Designing a nanobody against a Streptomyces DUF4158 domain-containing protein

Target sequence: MARTPLDLDELVEHWTLLKDEQALVSGKRGATRLGLAVLLKFYTQYGRFPRNRAELPGEAVEFVARSVQVPASELWVRWSAGRRRCTGRGR

Starting nanobody, numbered sequentially along the chain: EVKLVESGGGLVQPGGSLRLSCAASGSTSKPILMGWYRQTPGKQRDLVADILIDGSTDYGDSVKGRFTISRDNTKNTVYLQMNSLKPEDTAVYYCYGYLPYSGLYWGQGTQVTVSS

Here is the predicted structure of the unmutated complex.
Amino acid sequence: MARTPLDLDELVEHWTLLKDEQALVSGKRGATRLGLAVLLKFYTQYGRFPRNRAELPGEAVEFVARSVQVPASELWVRWSAGRRRCTGRGR
Amino acid sequence: EVKLVESGGGLVQPGGSLRLSCAASGSTSKPILMGWYRQTPGKQRDLVADILIDGSTDYGDSVKGRFTISRDNTKNTVYLQMNSLKPEDTAVYYCYGYLPYSGLYWGQGTQVTVSS
């Protein structure tokens, strides 16, 4: 079943970086900062990492991207290239 | 209550090695991220290394190739193997962990001193 679009209340409630999270991601650079931010918010909601790209709502990624000042396109390019074999996989 | 307990620091000669450990206790949740920052007197703290629950790692530029971070999710413990130590690695090393709904936690710090 396709995921319904997120409204502003859901974005604010579930996809806004908290102060501790902002401090944590601010030490990262570029796409890693966006990637970590998105993973932190997803994990906080669902207790796991996303299994695939479809689980990441585009509206949420764009919302987070603006708050960390990294274009959302950098996440999608990295995600499309895949998570290769350097570490274990999120499940 | 969540606690981070650090161990493994000490005094070592340049070129030597140390292994730091940090165990998270007091929570049934596994930390999403665990890692180490260090504080040198008179300087800003800097990232040493951290590791996500899925095993993905990140390293500070000054330690890449010399330090290795790993974690044991069954013990909620993170390890930092520090090789080829230099005097500039002298610092207090602080463990940190991020848990969902609980936030960010810090250990009390362990001193690492690299000196002839």

Every structure and binding outcome here is computed, and none has been tested by experiment.

1. Does G55P, in the binder's CDR2, favour or disfavour binding? Prediction: It does neither to any clear degree. G55 only grazes the target's T87, and proline finds no lasting partner. The binder's I53 loses its contact with target Y43, at little apparent cost. The starting design remains the current lead.

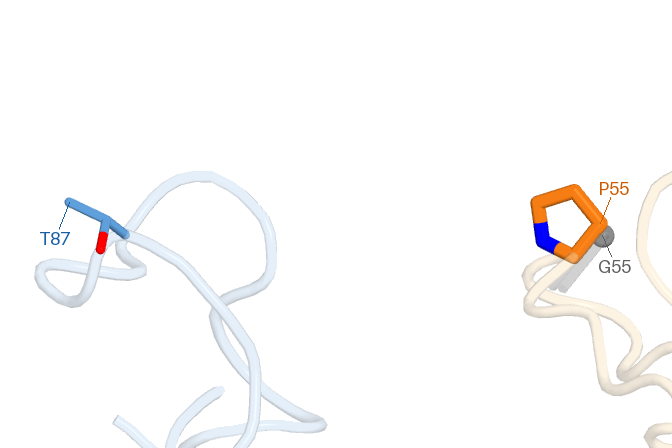
G55P beside target T87, with the old side chain in gray, the new one in orange and the target in blue. Here and below, any dashes link polar atoms that lie close in one sampled model; only those that persist from model to model count as bonds in the text.

2. How does S56F, also in CDR2, alter the way the binder recognises the target? Prediction: Recognition improves. The small serine hardly reaches target T87, whereas phenylalanine lies against target R85. A broad ring can cover the long side chain of an arginine, which plausibly suits this arginine-rich end of the target. S56F enters the current lead.

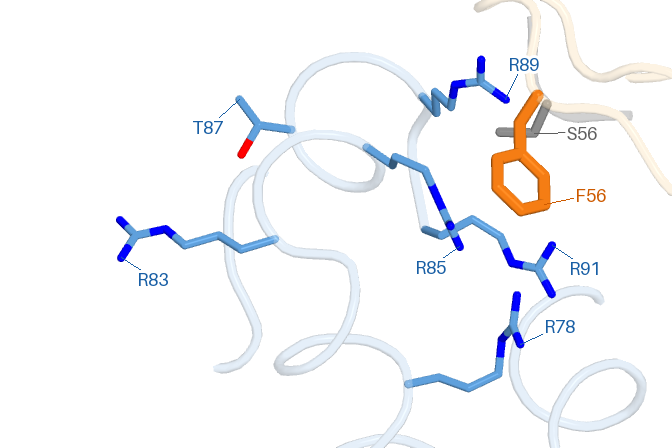
S56F with target R83, R85 and T87.

3. What would you expect F56T to do to the strength of binding? Prediction: Probably weaken it. Threonine still meets target R85, so the partner is unchanged, but it offers much less surface than a ring. Together with the serine result, this suggests that small polar side chains make poor use of this CDR2 position. F56 stays.

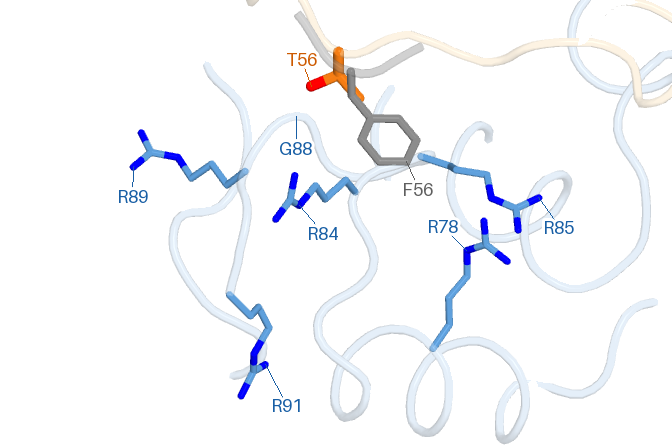
F56T with target R78, R84 and R85.

4. Does the Y101H variant lose affinity for the target? Prediction: No, it gains affinity. In the current lead, this CDR3 tyrosine rests against target T44. Histidine keeps that contact and hydrogen-bonds to the T44 backbone. The smaller ring may place its donor better, though tyrosine made such a bond in the starting model, so the explanation is tentative. Y101H is carried forward.

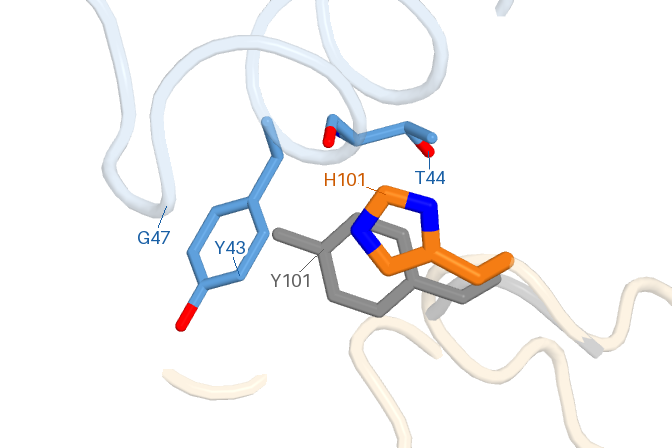
Y101H with target Y43, T44 and G47.

5. Is D54N, in CDR2, likely to favour or disfavour binding? Prediction: It disfavours binding. Aspartate and asparagine both lie against target F49, and contact with target L24 passes from the binder's Y37 to its L33. The edit removes a negative charge while keeping nearly the same shape, but the contacts do not explain the decline. The current lead keeps D54.

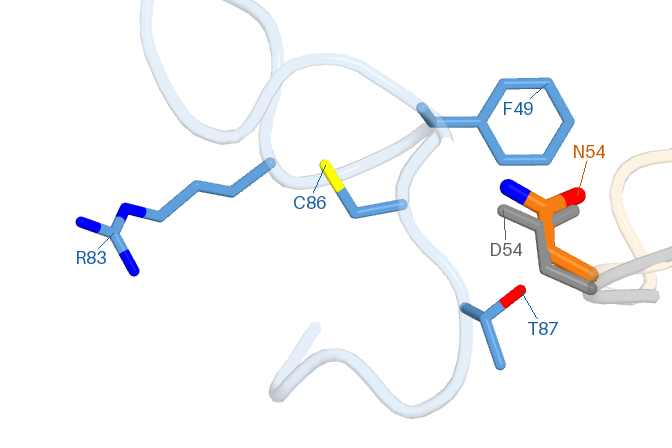
D54N with target F49, R83 and C86.

6. What happens to recognition with L33F+F56M+P100E? Prediction: Recognition worsens sharply, and the binder can no longer be placed reliably. In the current lead, L33 of CDR1 touches target L36, F56 of CDR2 now lies on target G82 and C86, and P100 of CDR3 meets target Y43. Added bulk, a lost ring or a charge beside an aromatic surface could each be responsible. None of the edits is kept.

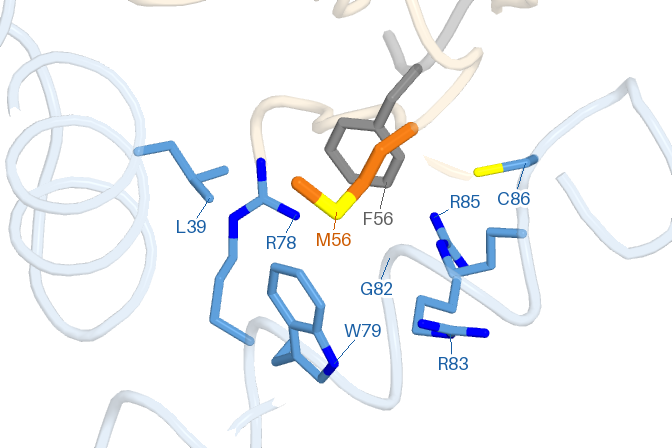
F56M, one edit of this round, with target W79, G82 and C86.

7. What is L52R expected to do to binding strength? Prediction: Probably weaken it greatly. This CDR2 leucine sits against target F49, while arginine only skims target L39 and F49. The binder shifts, and its framework residue D61 loses a salt bridge to target R29. A long, charged side chain seems a poor match for this hydrophobic patch, so L52 stays.

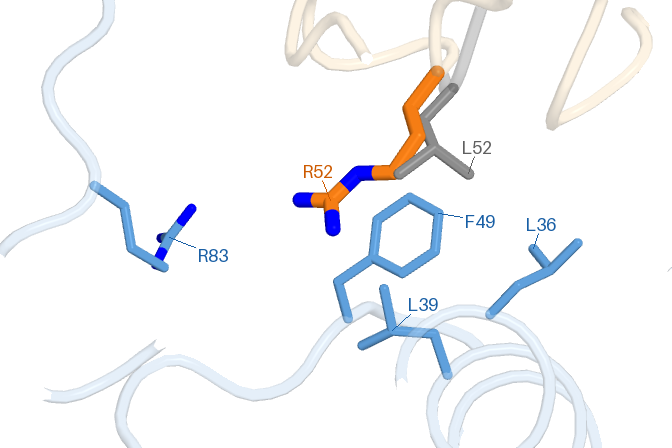
L52R with target L36, L39 and F49.

8. Does the G55M+D58Y+Y98K variant lose affinity? Prediction: Yes, a great deal is lost. In CDR2, M55 reaches target F49, and Y58 trades a salt bridge with target K28 for packing against K28 and T32. In CDR3, Y98 had hydrogen-bonded to target E21 and touched L40, whereas lysine forms salt bridges with target D20 and E21 and touches L24. The binder moves, and its Y37 leaves target L24 and G27. The new charge pairs do not rescue the combination, and no single edit can be blamed. All are dropped.

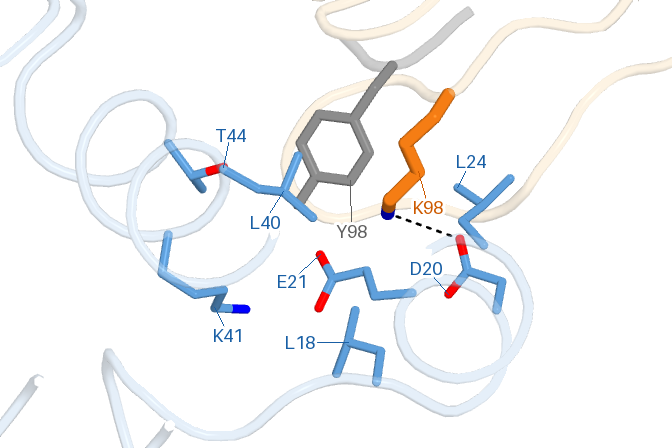
Y98K, one edit of this round, with target D20, E21, L24 and L40.

9. Would D58L+P100D+L104G favour or disfavour binding? Prediction: It strongly disfavours binding, leaving no credible bound arrangement. In CDR2, leucine cannot replace the salt bridge from D58 to target K28. In CDR3, aspartate puts a charge where P100 met target Y43, and glycine removes the side chain that covered target D20 and L24. Any of these could matter, and the current lead is unchanged.

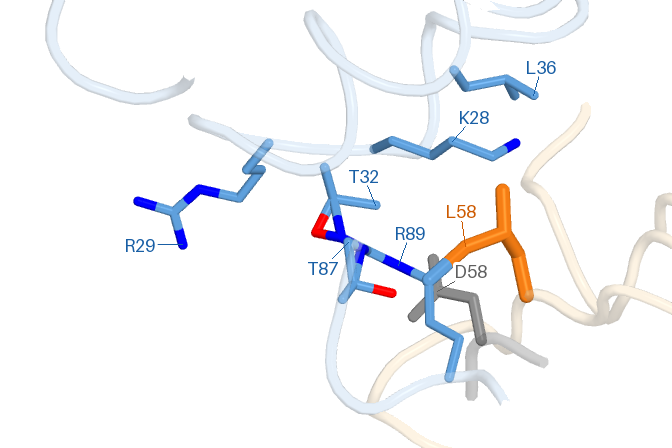
D58L, one edit of this round, with target K28, R29 and T32.

10. How does I53W, in CDR2, change recognition of the target? Prediction: Recognition becomes far worse, with no dependable placement of the binder. Isoleucine fits against the target's Y43 and F49. Tryptophan is also hydrophobic, but its rigid double ring is probably too large for the space beside them. I53 is retained.

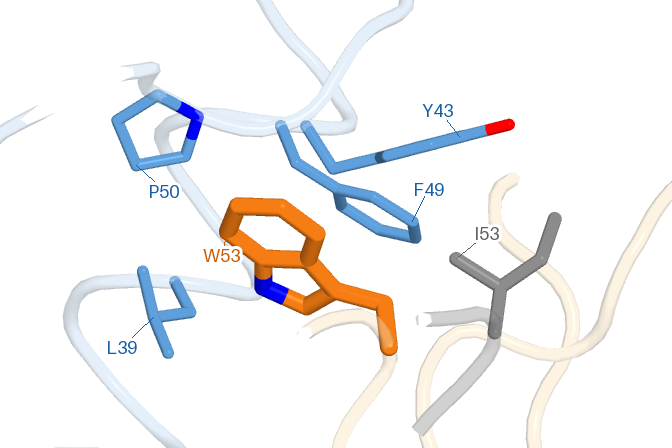
I53W with target L39, Y43 and F49.

11. What, if anything, should I32Y do to the strength of binding? Prediction: Probably weaken it a great deal. This CDR1 isoleucine touches target L40, Y43 and F49. Tyrosine keeps those partners and adds a hydrogen bond to the L40 backbone, while the binder's Y37 loses its hold on target L24. The ring may crowd the patch, although the contacts alone do not account for so large a drop. I32 stays.

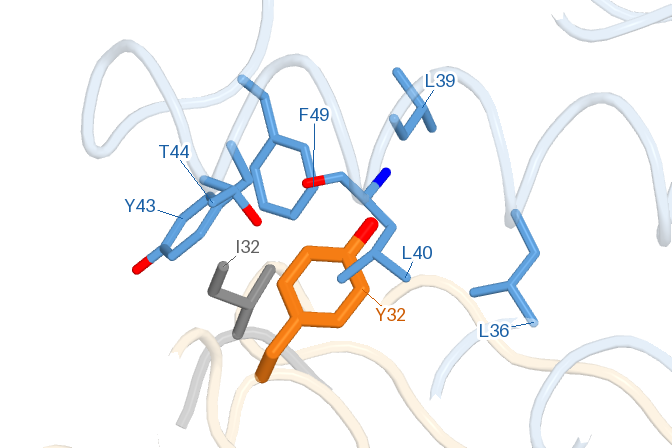
I32Y with target L40, Y43 and F49.

12. Does the G55I variant give up affinity? Prediction: Yes, much of it. In the current lead this CDR2 glycine just brushes target C86. Isoleucine reaches target W79, but the binder repositions: its I32 swaps target Y43 for L39, and its L33 leaves target L36. Since compact proline was tolerated earlier, the trouble may be a projecting side chain that pushes the binder out of place. G55 is kept.

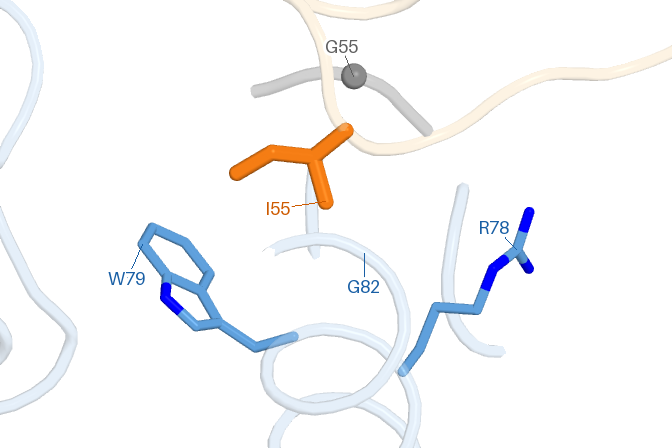
G55I with target R78, W79 and G82, the old binder overlaid on the new pose.

13. Does L104E, in CDR3, help or hinder binding? Prediction: It hinders binding severely. Leucine lies across target D20 and L24, whereas glutamate scarcely touches L24. The binder shifts, and its Y37 comes away from target L24 and G27. Losing hydrophobic surface and bringing a negative charge near the acidic D20 are both likely costs. L104 remains.

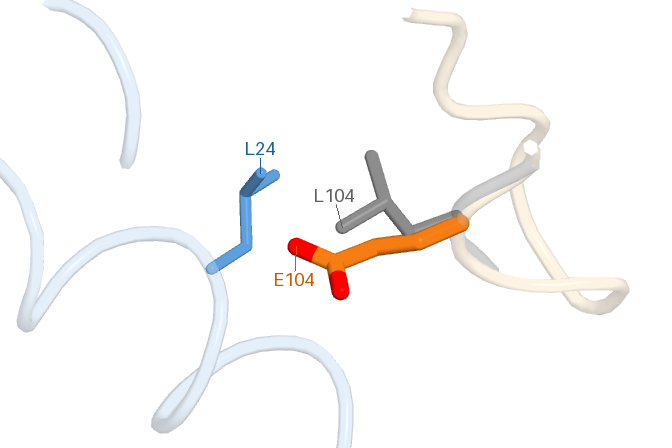
L104E with target L24, the old binder overlaid on the new pose.

14. How does F56W affect the way the binder recognises the target? Prediction: Recognition is essentially unchanged. Phenylalanine contacts target G82 and C86, and tryptophan settles on target R78 instead. This CDR2 position appears to accept either large ring without needing one particular partner. With no clear gain, the current lead keeps F56.

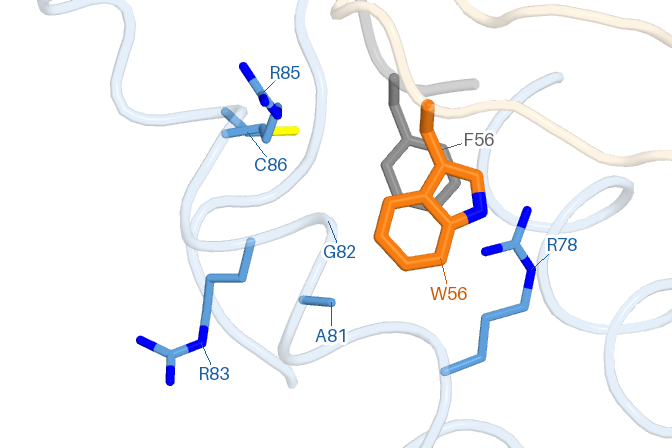
F56W with target R78, G82 and C86.

15. What would you expect I53L+D54N+P100V to do to binding strength? Prediction: Probably strengthen it. In CDR2, L53 keeps target Y43 and F49, and N54 keeps F49. In CDR3, valine touches target T44 as well as the Y43 that proline met. The binder's L33 and Y98 gain target L24, and Y98 also gains D20, while its Y37 lets go of L24 and G27. D54N alone was unfavourable, so the gain may come from the hydrophobic edits or from the combination, but this round cannot separate them. All three enter the current lead.

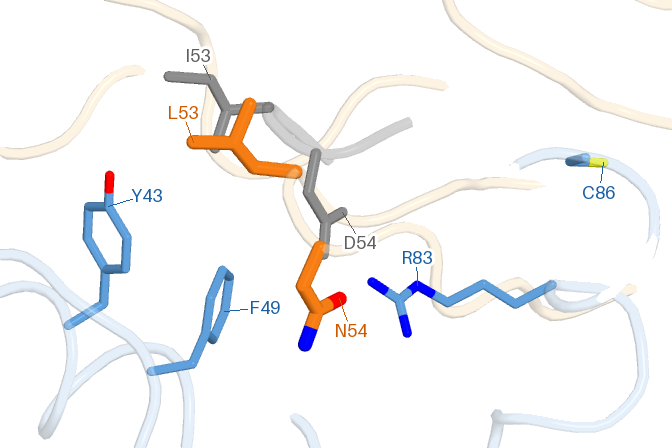
I53L and D54N with target Y43, F49 and R83.

16. Does the Y96R variant lose affinity for the target? Prediction: No, affinity is roughly preserved. At the base of CDR3, arginine touches target L24 as tyrosine did, perhaps through the hydrocarbon part of its side chain. Other contacts rearrange: the binder's L52 replaces its L33 on target L36, its L47 leaves target K28, and its Y98 loses the hydrogen bond to target E21. Y96 stays.

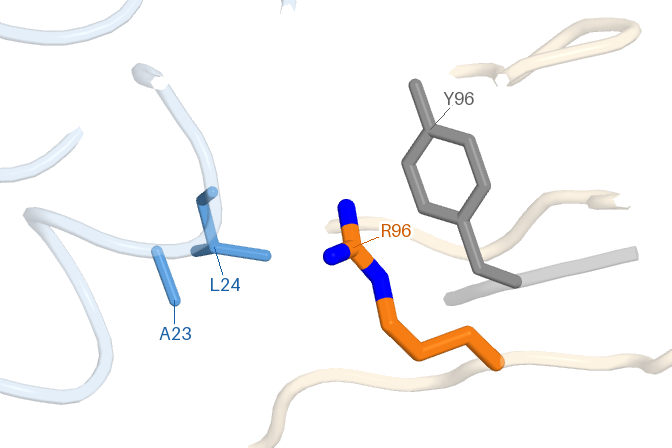
Y96R with target A23 and L24.

17. Does D50E+L52K+N54E, all within CDR2, favour or disfavour binding? Prediction: It heavily disfavours binding, and no trustworthy complex emerges. The edits lengthen the acid that pairs with target K28, put a positive charge where L52 lightly touches target L36, L39 and F49, and place a negative one beside F49. L52K echoes the poor result with arginine, but its share is not isolated. The set is discarded.

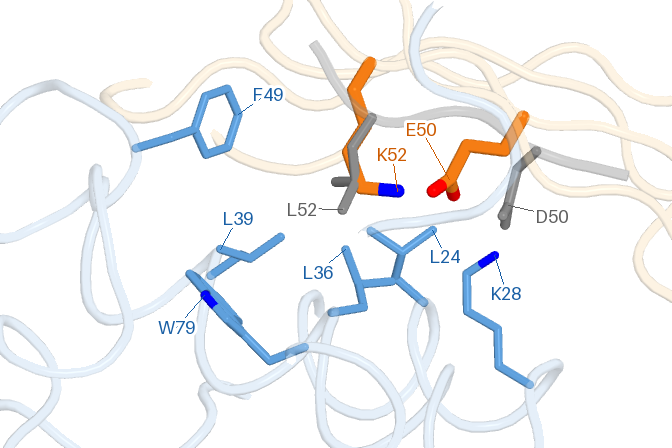
D50E and L52K with target K28, L36, L39 and F49.

18. How does L99K, in CDR3, alter recognition? Prediction: Recognition worsens. Neither leucine nor lysine makes a lasting contact with the target, so the interface offers no direct explanation. The leucine might help shape the loop that presents the binder's Y98 and V100. It is retained.

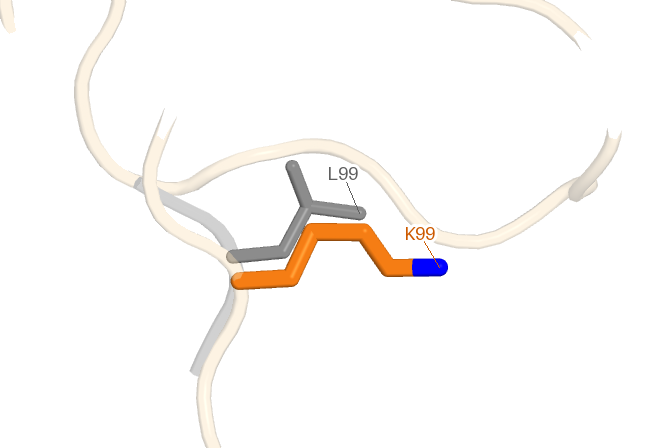
L99K, with no target residue near enough to be drawn.

19. What is G103K likely to do to the strength of binding? Prediction: Probably little or nothing. Glycine and lysine both only graze target D20 from CDR3, and no salt bridge forms despite the opposite charges. The binder's L33 loses target L36 without evident cost. The current lead keeps G103.

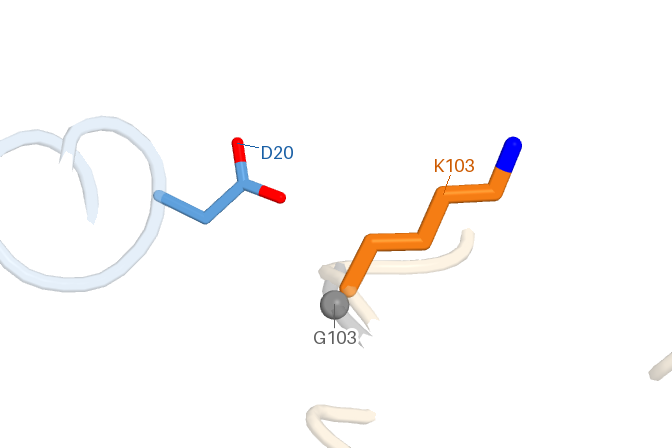
G103K with target D20.

The best design overall comes from round 15 and carries I53L+D54N+S56F+P100V+Y101H. It is predicted to bind far better than the starting nanobody, with a confidently modelled interface.

Final sequence: EVKLVESGGGLVQPGGSLRLSCAASGSTSKPILMGWYRQTPGKQRDLVADILLNGFTDYGDSVKGRFTISRDNTKNTVYLQMNSLKPEDTAVYYCYGYLVHSGLYWGQGTQVTVSS

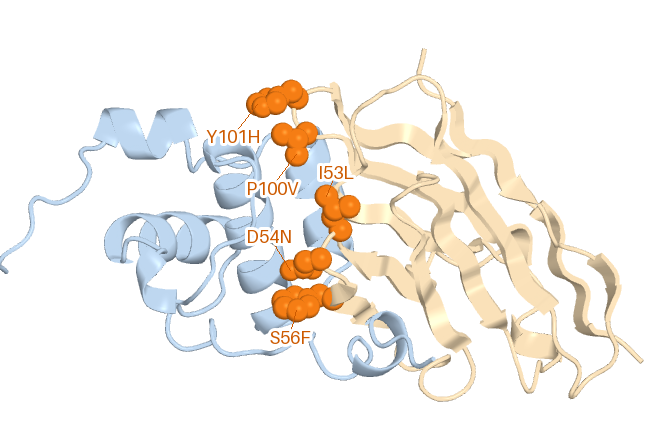
The final complex, with the target in pale blue, the binder in pale orange and side chains that differ from the start as orange spheres.

What does this target want from a binder? The predictions favour moderately sized hydrophobic side chains on the patch formed by target L36, L39, L40, Y43 and F49, supplied by the binder's I32, L33, L52, L53 and V100, with N54 alongside. Binder position 56 does best with a large aromatic ring, which finally lies on target W79, S80 and R83. Histidine is preferred to tyrosine at 101, although it has no steady contact in the final model.

Elsewhere, the favoured design pairs its acidic D50 and D58 with target K28, against which framework L47 also rests. Its Y96, Y98 and L104 cover target L24, with Y98 hydrogen-bonding to target E21 and the L104 backbone to target D20. Binder positions 96 and 103 tolerate a positive charge without benefit.

The predictions argue against large rings at binder positions 32 and 53, a projecting side chain at 55, small polar residues at 56, a positive charge at 52 or 99, and an acid at 104. They favour edits that fit the existing pose, since an added hydrogen bond or salt bridge does not by itself bring better predicted binding.